Mutating an antibody Fv against a DUF3906 protein

The target is a DUF3906 domain-containing protein from Bacillales, and this sequence may be just one domain of it: MQLYRFEAVIEGEVIHIIIAAQDDNEAFRLVDVELEKHYLRMPEIEDLSLYEKRRIQKGGGYVIQGQETML

The binder is an antibody Fv that starts as: VH: QVQLVQSGAEVKKPGASVKVSCKASGYTFTDHGINWVRQATGQGLEWMGWMDPDDGDTGYAQKFQGRVTMTRNTSISTAYMELSSLRSEDTAVYYCARGMGPAGYIFDYALDVWGQGTTVTVSS VL: QSVLTQPPSVSAAPGQKVTISCSGSSSNIGGYPVYWYQQLPGTAPKLLIYSNNKRPSGIPDRFSGSKSGTSATLGITGLQTGDEADYYCGTGDLRLNGDLVFGGGTKLTVL

Predicted complex (target, then binder):
Amino acid sequence: MQLYRFEAVIEGEVIHIIIAAQDDNEAFRLVDVELEKHYLRMPEIEDLSLYEKRRIQKGGGYVIQGQETML
Amino acid sequence: QVQLVQSGAEVKKPGASVKVSCKASGYTFTDHGINWVRQATGQGLEWMGWMDPDDGDTGYAQKFQGRVTMTRNTSISTAYMELSSLRSEDTAVYYCARGMGPAGYIFDYALDVWGQGTTVTVSS
Amino acid sequence: QSVLTQPPSVSAAPGQKVTISCSGSSSNIGGYPVYWYQQLPGTAPKLLIYSNNKRPSGIPDRFSGSKSGTSATLGITGLQTGDEADYYCGTGDLRLNGDLVFGGGTKLTVL
């Protein structure tokens, strides 16, 4: 089981997607599943890349800086 | 000061094994993954596998599965790559290379420090 | 089998700009970060670019990288005779469960 961090470009913005999966093929498939759950209509994905993959059994995570919604 | 120093050149007969060492200095050995990459004379680079020095976990390229073993001795900050059942097409320079990111990352291919290379010649 | 295609050679005069292409597919460049390595004659490879377009410390900004779709490009401006080397692209490939694959390499000659 690995922890994956993808970056997708959707409407010009970078969206971070965190997936727990057994291998890369499952991880890429689950990206689509999670995006379909998140959006009412599946958006056009301008780019999707896997940037980080790490072993969960050693503990760990990713710091994700969210987009500011209000100032 | 971050450095990987490899063992010397080897001449082997077909069917033998070779074990190349890679001694790390200037950083905490268990904090970064070690990759092994080879290059036949006048040819391109070929990735062989990855080893996490912290717990000894490995991932091997399919081509080498069953013939390669990557290990380490953390007390002397040294990684090893052993290739068995050698053939003439295994004649190459073998490099160890460190991943830039923390050792838990399975495919950190930002290989920021390389050993000097070890020439292995397989001939009858 | 690797499917990363690079031109076998490129050349340009000192002070000029050159680009080196790396063509792949949706299974590699399309989904994985691209890396570039320089290999000077008789030496080990050296990391030039990681994560498509980032430079490690000590690499001057006249080296640049980019990726679009299933292709990547290394750009070198202000060419120097010391830039004569072989240049390799590398990336993960989904068909090999994320294993690193390299392009065939490009020999840069500075005339």

The site centers on the target's strand residues D47 to R55, together with Q2, helix residues D24, N25 and F28, and loop residues K58 and Y62. Binder residues are always marked VH or VL, and numbering is sequential along each chain. Every structure here is computed rather than measured, as is every gain, loss or tie. Each round mutates the best design so far, called the parent.

Round 1 makes VL Y32->R in CDR-L1, where the tyrosine hydrogen-bonds to target D24 and rests against F28 and L50. Does predicted binding go up, go down or stay flat? It goes far down. The variant has no reliable modelled pose, but arginine is plausibly a poor substitute for an aromatic ring on this hydrophobic patch. The parent stays.

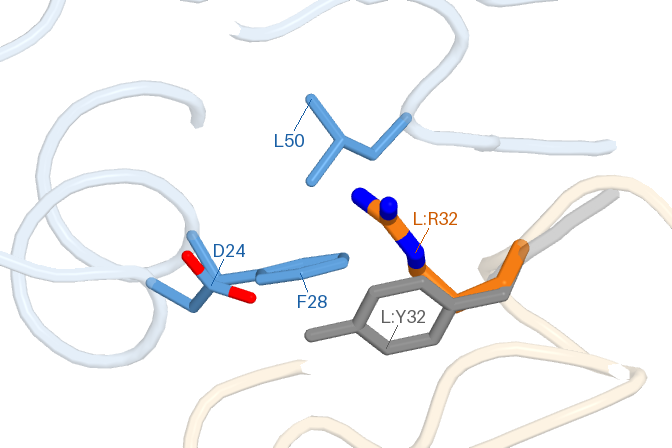
VL Y32->R is laid onto the parent's pose, with the old side chain gray, the new one orange, and target D24, F28 and L50 blue. Here and below, any dashes link polar atoms that lie close in one sampled model; a bond that most other predictions lack is treated as absent in the text.

Round 2 makes VH D52->L in CDR-H2, replacing an aspartate that forms salt bridges with target R55 and K58. Would one regret ordering it? Not really, since predicted binding is about unchanged, and the parent stays. Leucine lies against R55, and that packing may offset the lost charge pairing.

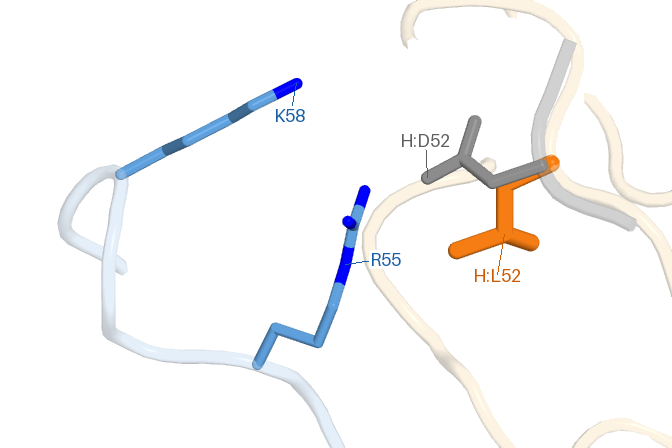
VH D52->L is shown with target R55 and K58.

Round 3 makes VL N97->K in CDR-L3, where the asparagine only grazes target D23, D24 and K53. How does the variant fare against the parent? It is predicted to fare about equally and is not kept. Lysine merely brushes D24, so the position seems too peripheral to matter much.

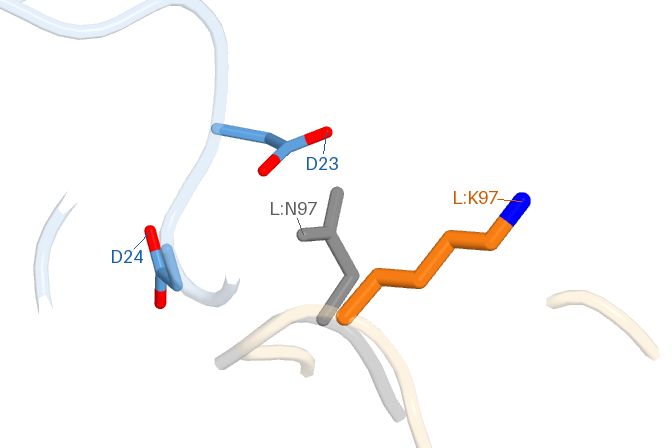
VL N97->K is shown with target D23 and D24.

Round 4 makes VH Y105->W/VH F107->L/VL G31->W/VL L94->S. In CDR-H3, VH Y105 touches target E52, R54 and Y62, and VH F107 touches L50 and K53. VL G31 shares a backbone hydrogen bond with target L50, and VL L94 covers D24, N25 and F28. How would these mutations change the interaction? They are predicted to weaken it greatly, so the parent stays. No trustworthy pose emerges, and the loss cannot be assigned to any one mutation.

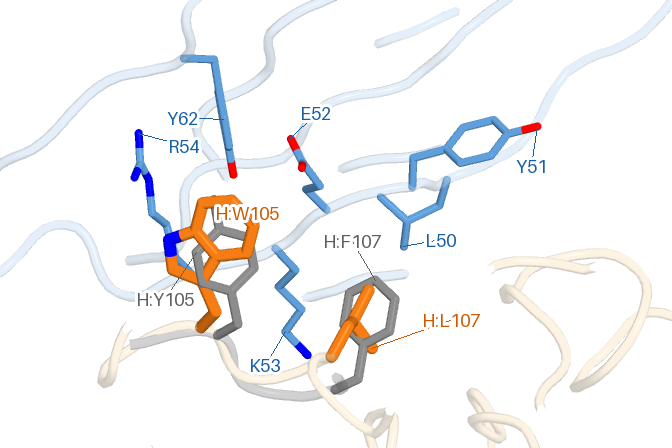
VH Y105->W/VH F107->L is shown with target L50 through R54 and Y62.

Round 5 makes VH G101->Q/VH G104->D/VH F107->Y/VL G31->K. VH G101 has no lasting contact, VH G104 and VL G31 pair with the backbone of target R55 and L50 respectively, and VH F107 touches L50 and K53. What does this do to the strength of the complex? It strengthens the modelled complex, and the variant becomes the parent.

VH Q101 hydrogen-bonds to target E52, VH D104 forms a salt bridge with R54, and VL K31 leans on F28, while the backbone bonds survive. VH Y107 keeps only K53, and VH Y105 loses its hydrogen bond to E52. Giving the glycine positions complementary side chains probably helps, though no mutation is isolated.

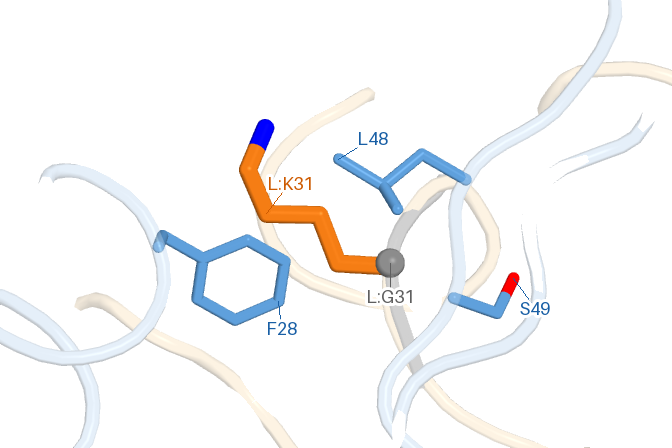
VL G31->K is shown with target F28, L48 and S49.

Round 6 makes VH D55->E, lengthening an acid that pairs with target R55 and K58. Is predicted binding up, down or flat? It is flat, and the parent stays. Glutamate keeps only the K58 salt bridge, perhaps at little cost because other CDR-H2 acids still serve R55.

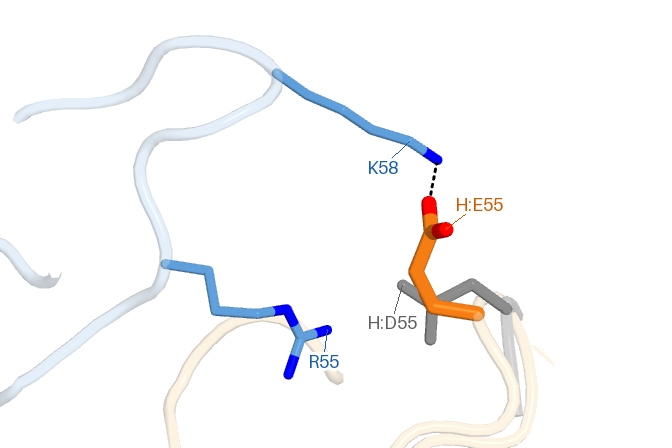
VH D55->E is shown with target R55 and K58.

Round 7 makes VL P33->T, where the proline sits against target L50 and Y51. Would one regret ordering it? No, predicted binding improves, and the mutation is carried forward. Threonine touches only Y51, but VL S51 in CDR-L2 now meets that ring too. Replacing the rigid proline may let the VL loops settle around it.

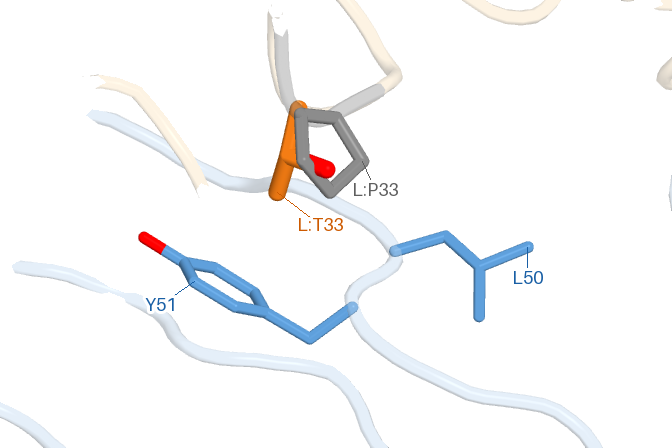
VL P33->T is shown with target L50 and Y51.

Round 8 makes VH D104->A/VH I106->V/VH Y107->S/VL K31->R. VH D104 pairs with target R54, VH I106 touches Q2, K53 and R55, VH Y107 touches K53, and VL K31 touches F28. How does this variant compare with the parent? It is predicted to bind about equally and is set aside. The R54 salt bridge goes and serine hardly reaches K53, but valine lies along K53 to R55, arginine still meets F28, and the backbone bonds persist. Those bonds may matter more than the exact side chains.

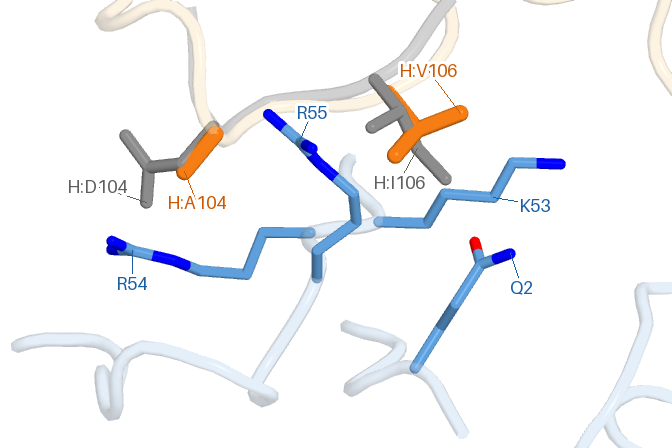
VH I106->V/VH D104->A is shown with target Q2, K53, R54 and R55.

Round 9 makes VH D57->N/VL K31->R/VL Y32->R/VL G98->Y. VH D57 pairs with target R55, VL K31 touches F28, VL Y32 engages D24, F28 and L50, and VL G98 skims D24. How would the interaction change? It is predicted to weaken sharply, and the parent stays.

VH N57 touches R55 without a salt bridge. VL R32 turns to the backbone of L50 and Y51, while VL Y98 covers D24, F28 and L50. Losing VL Y32 is the likeliest cause, since the same mutation does great harm alone in round 1.

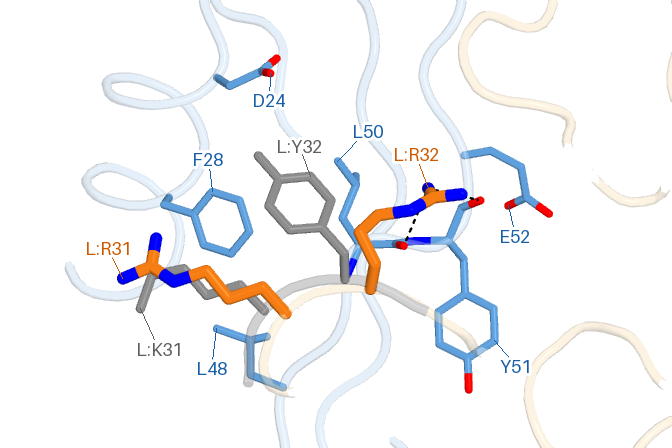
VL Y32->R/VL K31->R is shown with target D24, F28, L48, L50, Y51 and E52.

Round 10 makes VH Q101->G/VH D104->A/VL K31->R/VL L94->S. In that order, the old side chains engage target E52, R54, F28 and the helix patch of D24, N25 and F28. What happens to the strength of the complex? Its predicted strength falls steeply, so the parent stays.

The E52 hydrogen bond and R54 salt bridge vanish, and serine scarcely reaches the helix. Since VH D104->A and VL K31->R are tolerated within round 8, suspicion falls on VH Q101->G and VL L94->S, which this round cannot separate.

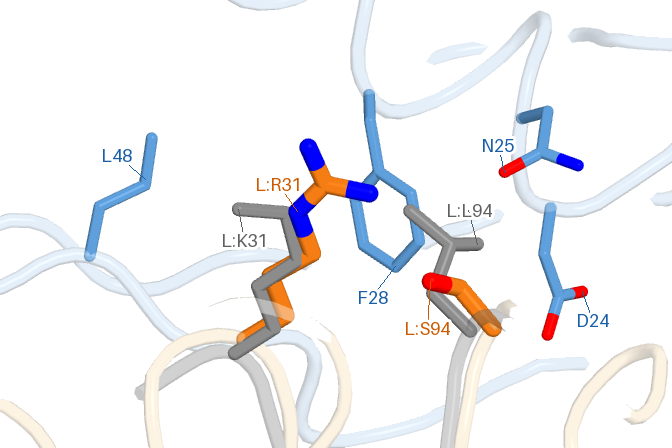
VL K31->R/VL L94->S is shown with target D24, N25, F28 and L48.

Round 11 makes VH Y107->T, replacing a ring that rests on target K53. Does predicted binding rise, fall or hold level? It holds level, and the parent stays. Threonine still contacts K53, suggesting that the ring adds little.

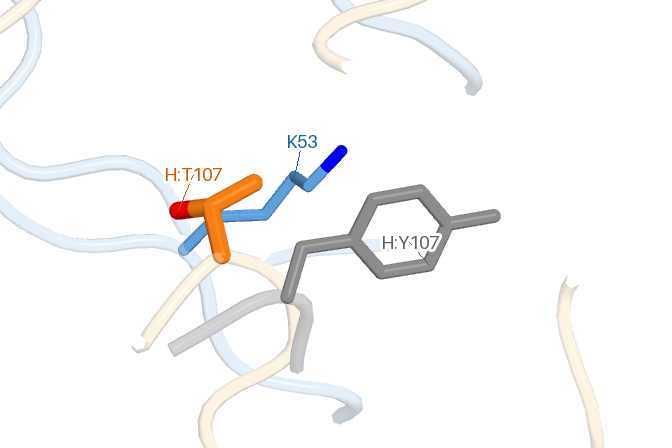
VH Y107->T is shown with target K53.

Round 12 makes VH I106->Y/VL K31->I/VL T33->L/VL N97->Y. VH I106 touches target Q2, K53 and R55, VL K31 touches F28, VL T33 touches Y51, and VL N97 grazes D24, N25 and K53. Would one regret ordering this set? Not really, as predicted binding is about the same, though it is not kept.

The new side chains largely reproduce the old contacts. VH Y107 gains target L50, while VH Q101 loses its bond to E52, and VL S51 and VL N52 let go of Y51. Either those contacts are dispensable or other changes compensate.

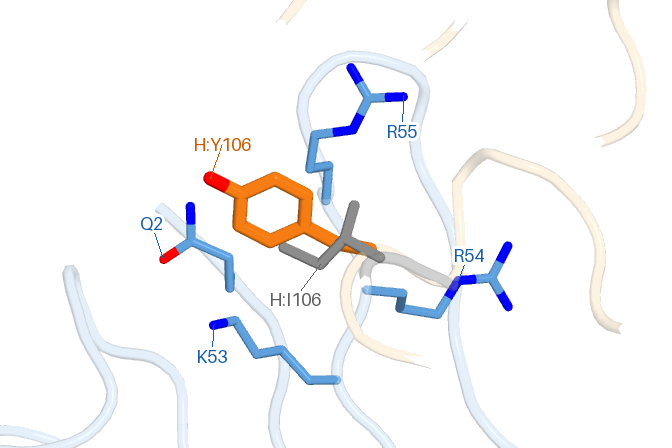
VH I106->Y is shown with target Q2, K53, R54 and R55.

Round 13 makes VL T33->F, where the threonine lies against target Y51. How does the variant fare beside the parent? It is predicted to fare far worse and is dropped. Phenylalanine still touches Y51, but the CDR-L2 contacts with Y51 and the VH Q101 bond to E52 disappear. Round 12 loses these too without a net penalty, so they do not explain the fall. A large, rigid ring may simply fit less easily than threonine or leucine.

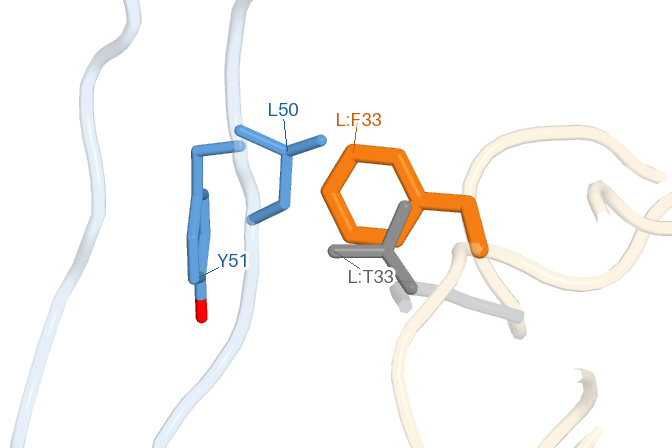
VL T33->F is shown with target L50 and Y51.

Round 14 makes VH Y105->Q/VH Y107->D/VL K31->F/VL Y32->T. VH Y105 covers target E52, R54 and Y62, VH Y107 touches K53, VL K31 touches F28, and VL Y32 engages D24, F28 and L50. How would this alter the interaction? It is predicted to weaken it greatly, and the parent stays.

VH Q105 makes only glancing contact, and VL T32 just bonds to the L50 backbone. VH D107 pairs with K53 but sits near the like-charged D24. VL F31 spreads over F6, D24, F28 and L50, apparently without making up for the lost tyrosine packing and possible repulsion.

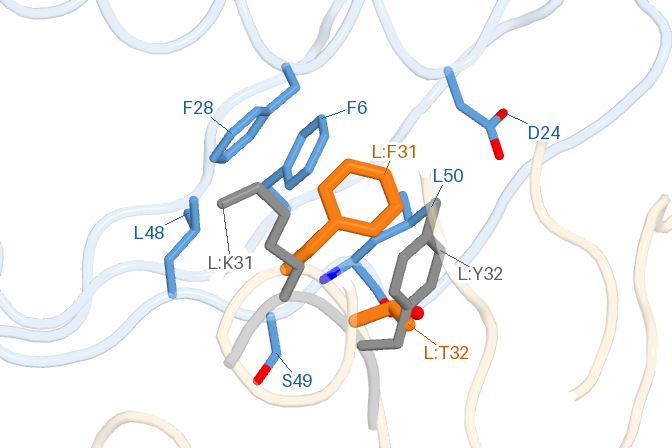
VL K31->F/VL Y32->T is shown with target F6, D24, F28, L48, S49 and L50.

Round 15 makes VH W50->L/VH D52->S/VH D54->F/VH D104->E. VH W50 and VH D54 lightly touch target R55 and K58 respectively, while VH D52 forms a salt bridge with R55 and VH D104 with R54. What does this do to the strength of the complex? It weakens the modelled complex, so the parent stays. Phenylalanine settles on K58, but leucine and serine make no lasting contact, and glutamate keeps only the backbone bond to R55. Each salt bridge looks expendable in earlier rounds, but losing them together may be costly.

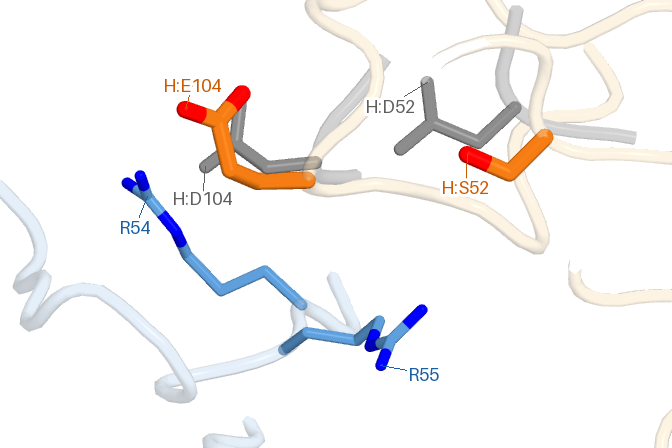
VH D104->E/VH D52->S is shown with target R54 and R55.

Round 16 makes VH Y107->G, removing the side chain that leans on target K53. Is predicted binding up, down or flat? It is up, and the variant becomes the parent. Glycine has no steady contact with the target, so contacts do not explain the gain. Its backbone freedom might help CDR-H3 lie along the strand.

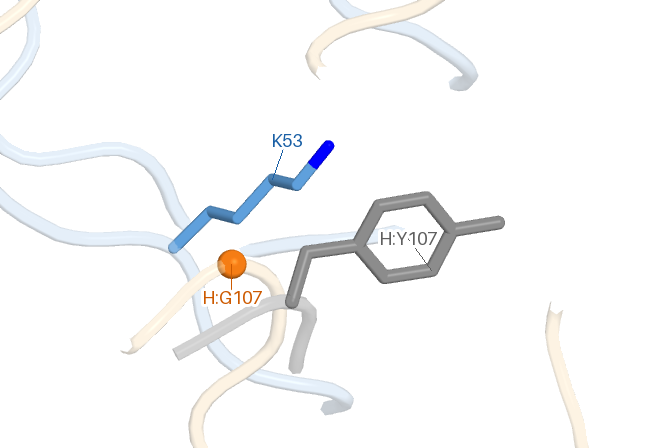
VH Y107->G is shown with target K53.

Round 17 makes VL Y32->F, removing the hydroxyl from the tyrosine that bonds to target D24 and touches F28 and L50. Would one regret ordering it? Probably, because predicted binding gets worse, and the parent stays. Phenylalanine retains only L50, which suggests that the D24 hydrogen bond also holds the ring against F28.

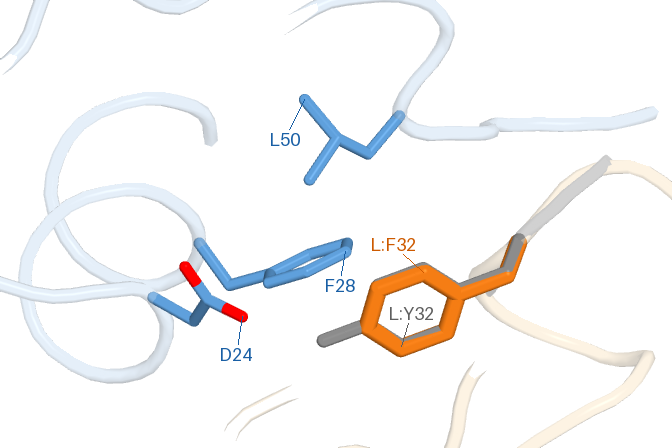
VL Y32->F is shown with target D24, F28 and L50.

Round 18 makes VH I106->K, where the isoleucine sits among target Q2, K53 and R55. How does the variant fare against the parent? It is predicted to fare far worse and is dropped. Lysine keeps the backbone bond to K53 and touches R55, but loses the packing against Q2 and K53. The E52 hydrogen bond passes from VH Q101 to VH Y105. Since valine and tyrosine are tolerated in combinations, a positive charge between basic residues is a likelier problem than size.

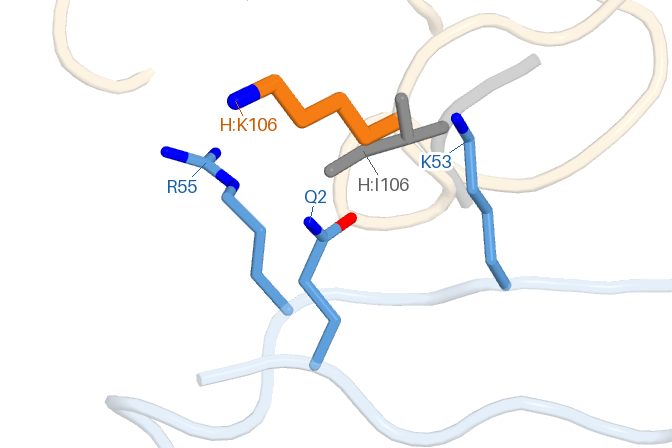
VH I106->K is shown with target Q2, K53 and R55.

The best design is the one from round 16, which is predicted to bind far better than the start and has a confidently modelled interface. It carries VH G101->Q/VH G104->D/VH F107->G/VL G31->K/VL P33->T and reads: VH: QVQLVQSGAEVKKPGASVKVSCKASGYTFTDHGINWVRQATGQGLEWMGWMDPDDGDTGYAQKFQGRVTMTRNTSISTAYMELSSLRSEDTAVYYCARGMQPADYIGDYALDVWGQGTTVTVSS VL: QSVLTQPPSVSAAPGQKVTISCSGSSSNIGKYTVYWYQQLPGTAPKLLIYSNNKRPSGIPDRFSGSKSGTSATLGITGLQTGDEADYYCGTGDLRLNGDLVFGGGTKLTVL

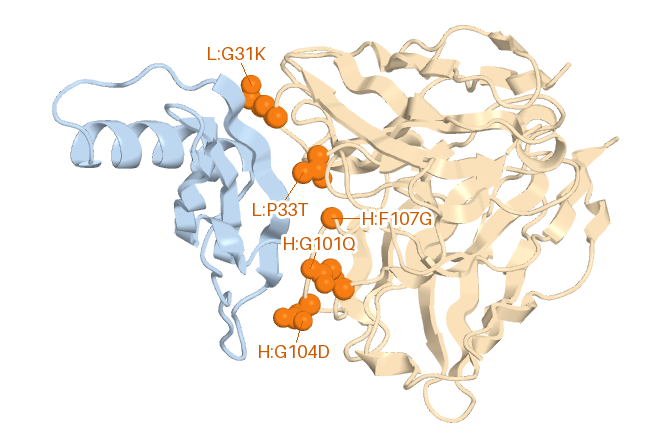
The final complex is shown with the target pale blue, the binder pale orange, and the side chains that differ from the start as orange spheres.

The predictions favor a binder that follows the target strand through backbone hydrogen bonds, from VL 31 to L50, VH 106 to K53 and VH 104 to R55. On the helix side they favor tyrosine at VL 32, with its ring on target F28 and L50 and its hydroxyl at D24. Leucine at VL 94 and tyrosine at VH 105 also look worth keeping, although they are only changed in combinations.

Around target R54, R55 and K58, the predictions favor aspartates in CDR-H2 and at VH 104, with some redundancy among them, and an uncharged packing residue at VH 106. Glutamine at VH 101 offers target E52 a hydrogen bond. Threonine does best at VL 33 and glycine at VH 107, while VL 31 and VL 97 appear permissive. The changes to avoid are replacing VL Y32, putting phenylalanine at VL 33, placing a positive charge at VH 106, and probably stripping several acidic contacts at once.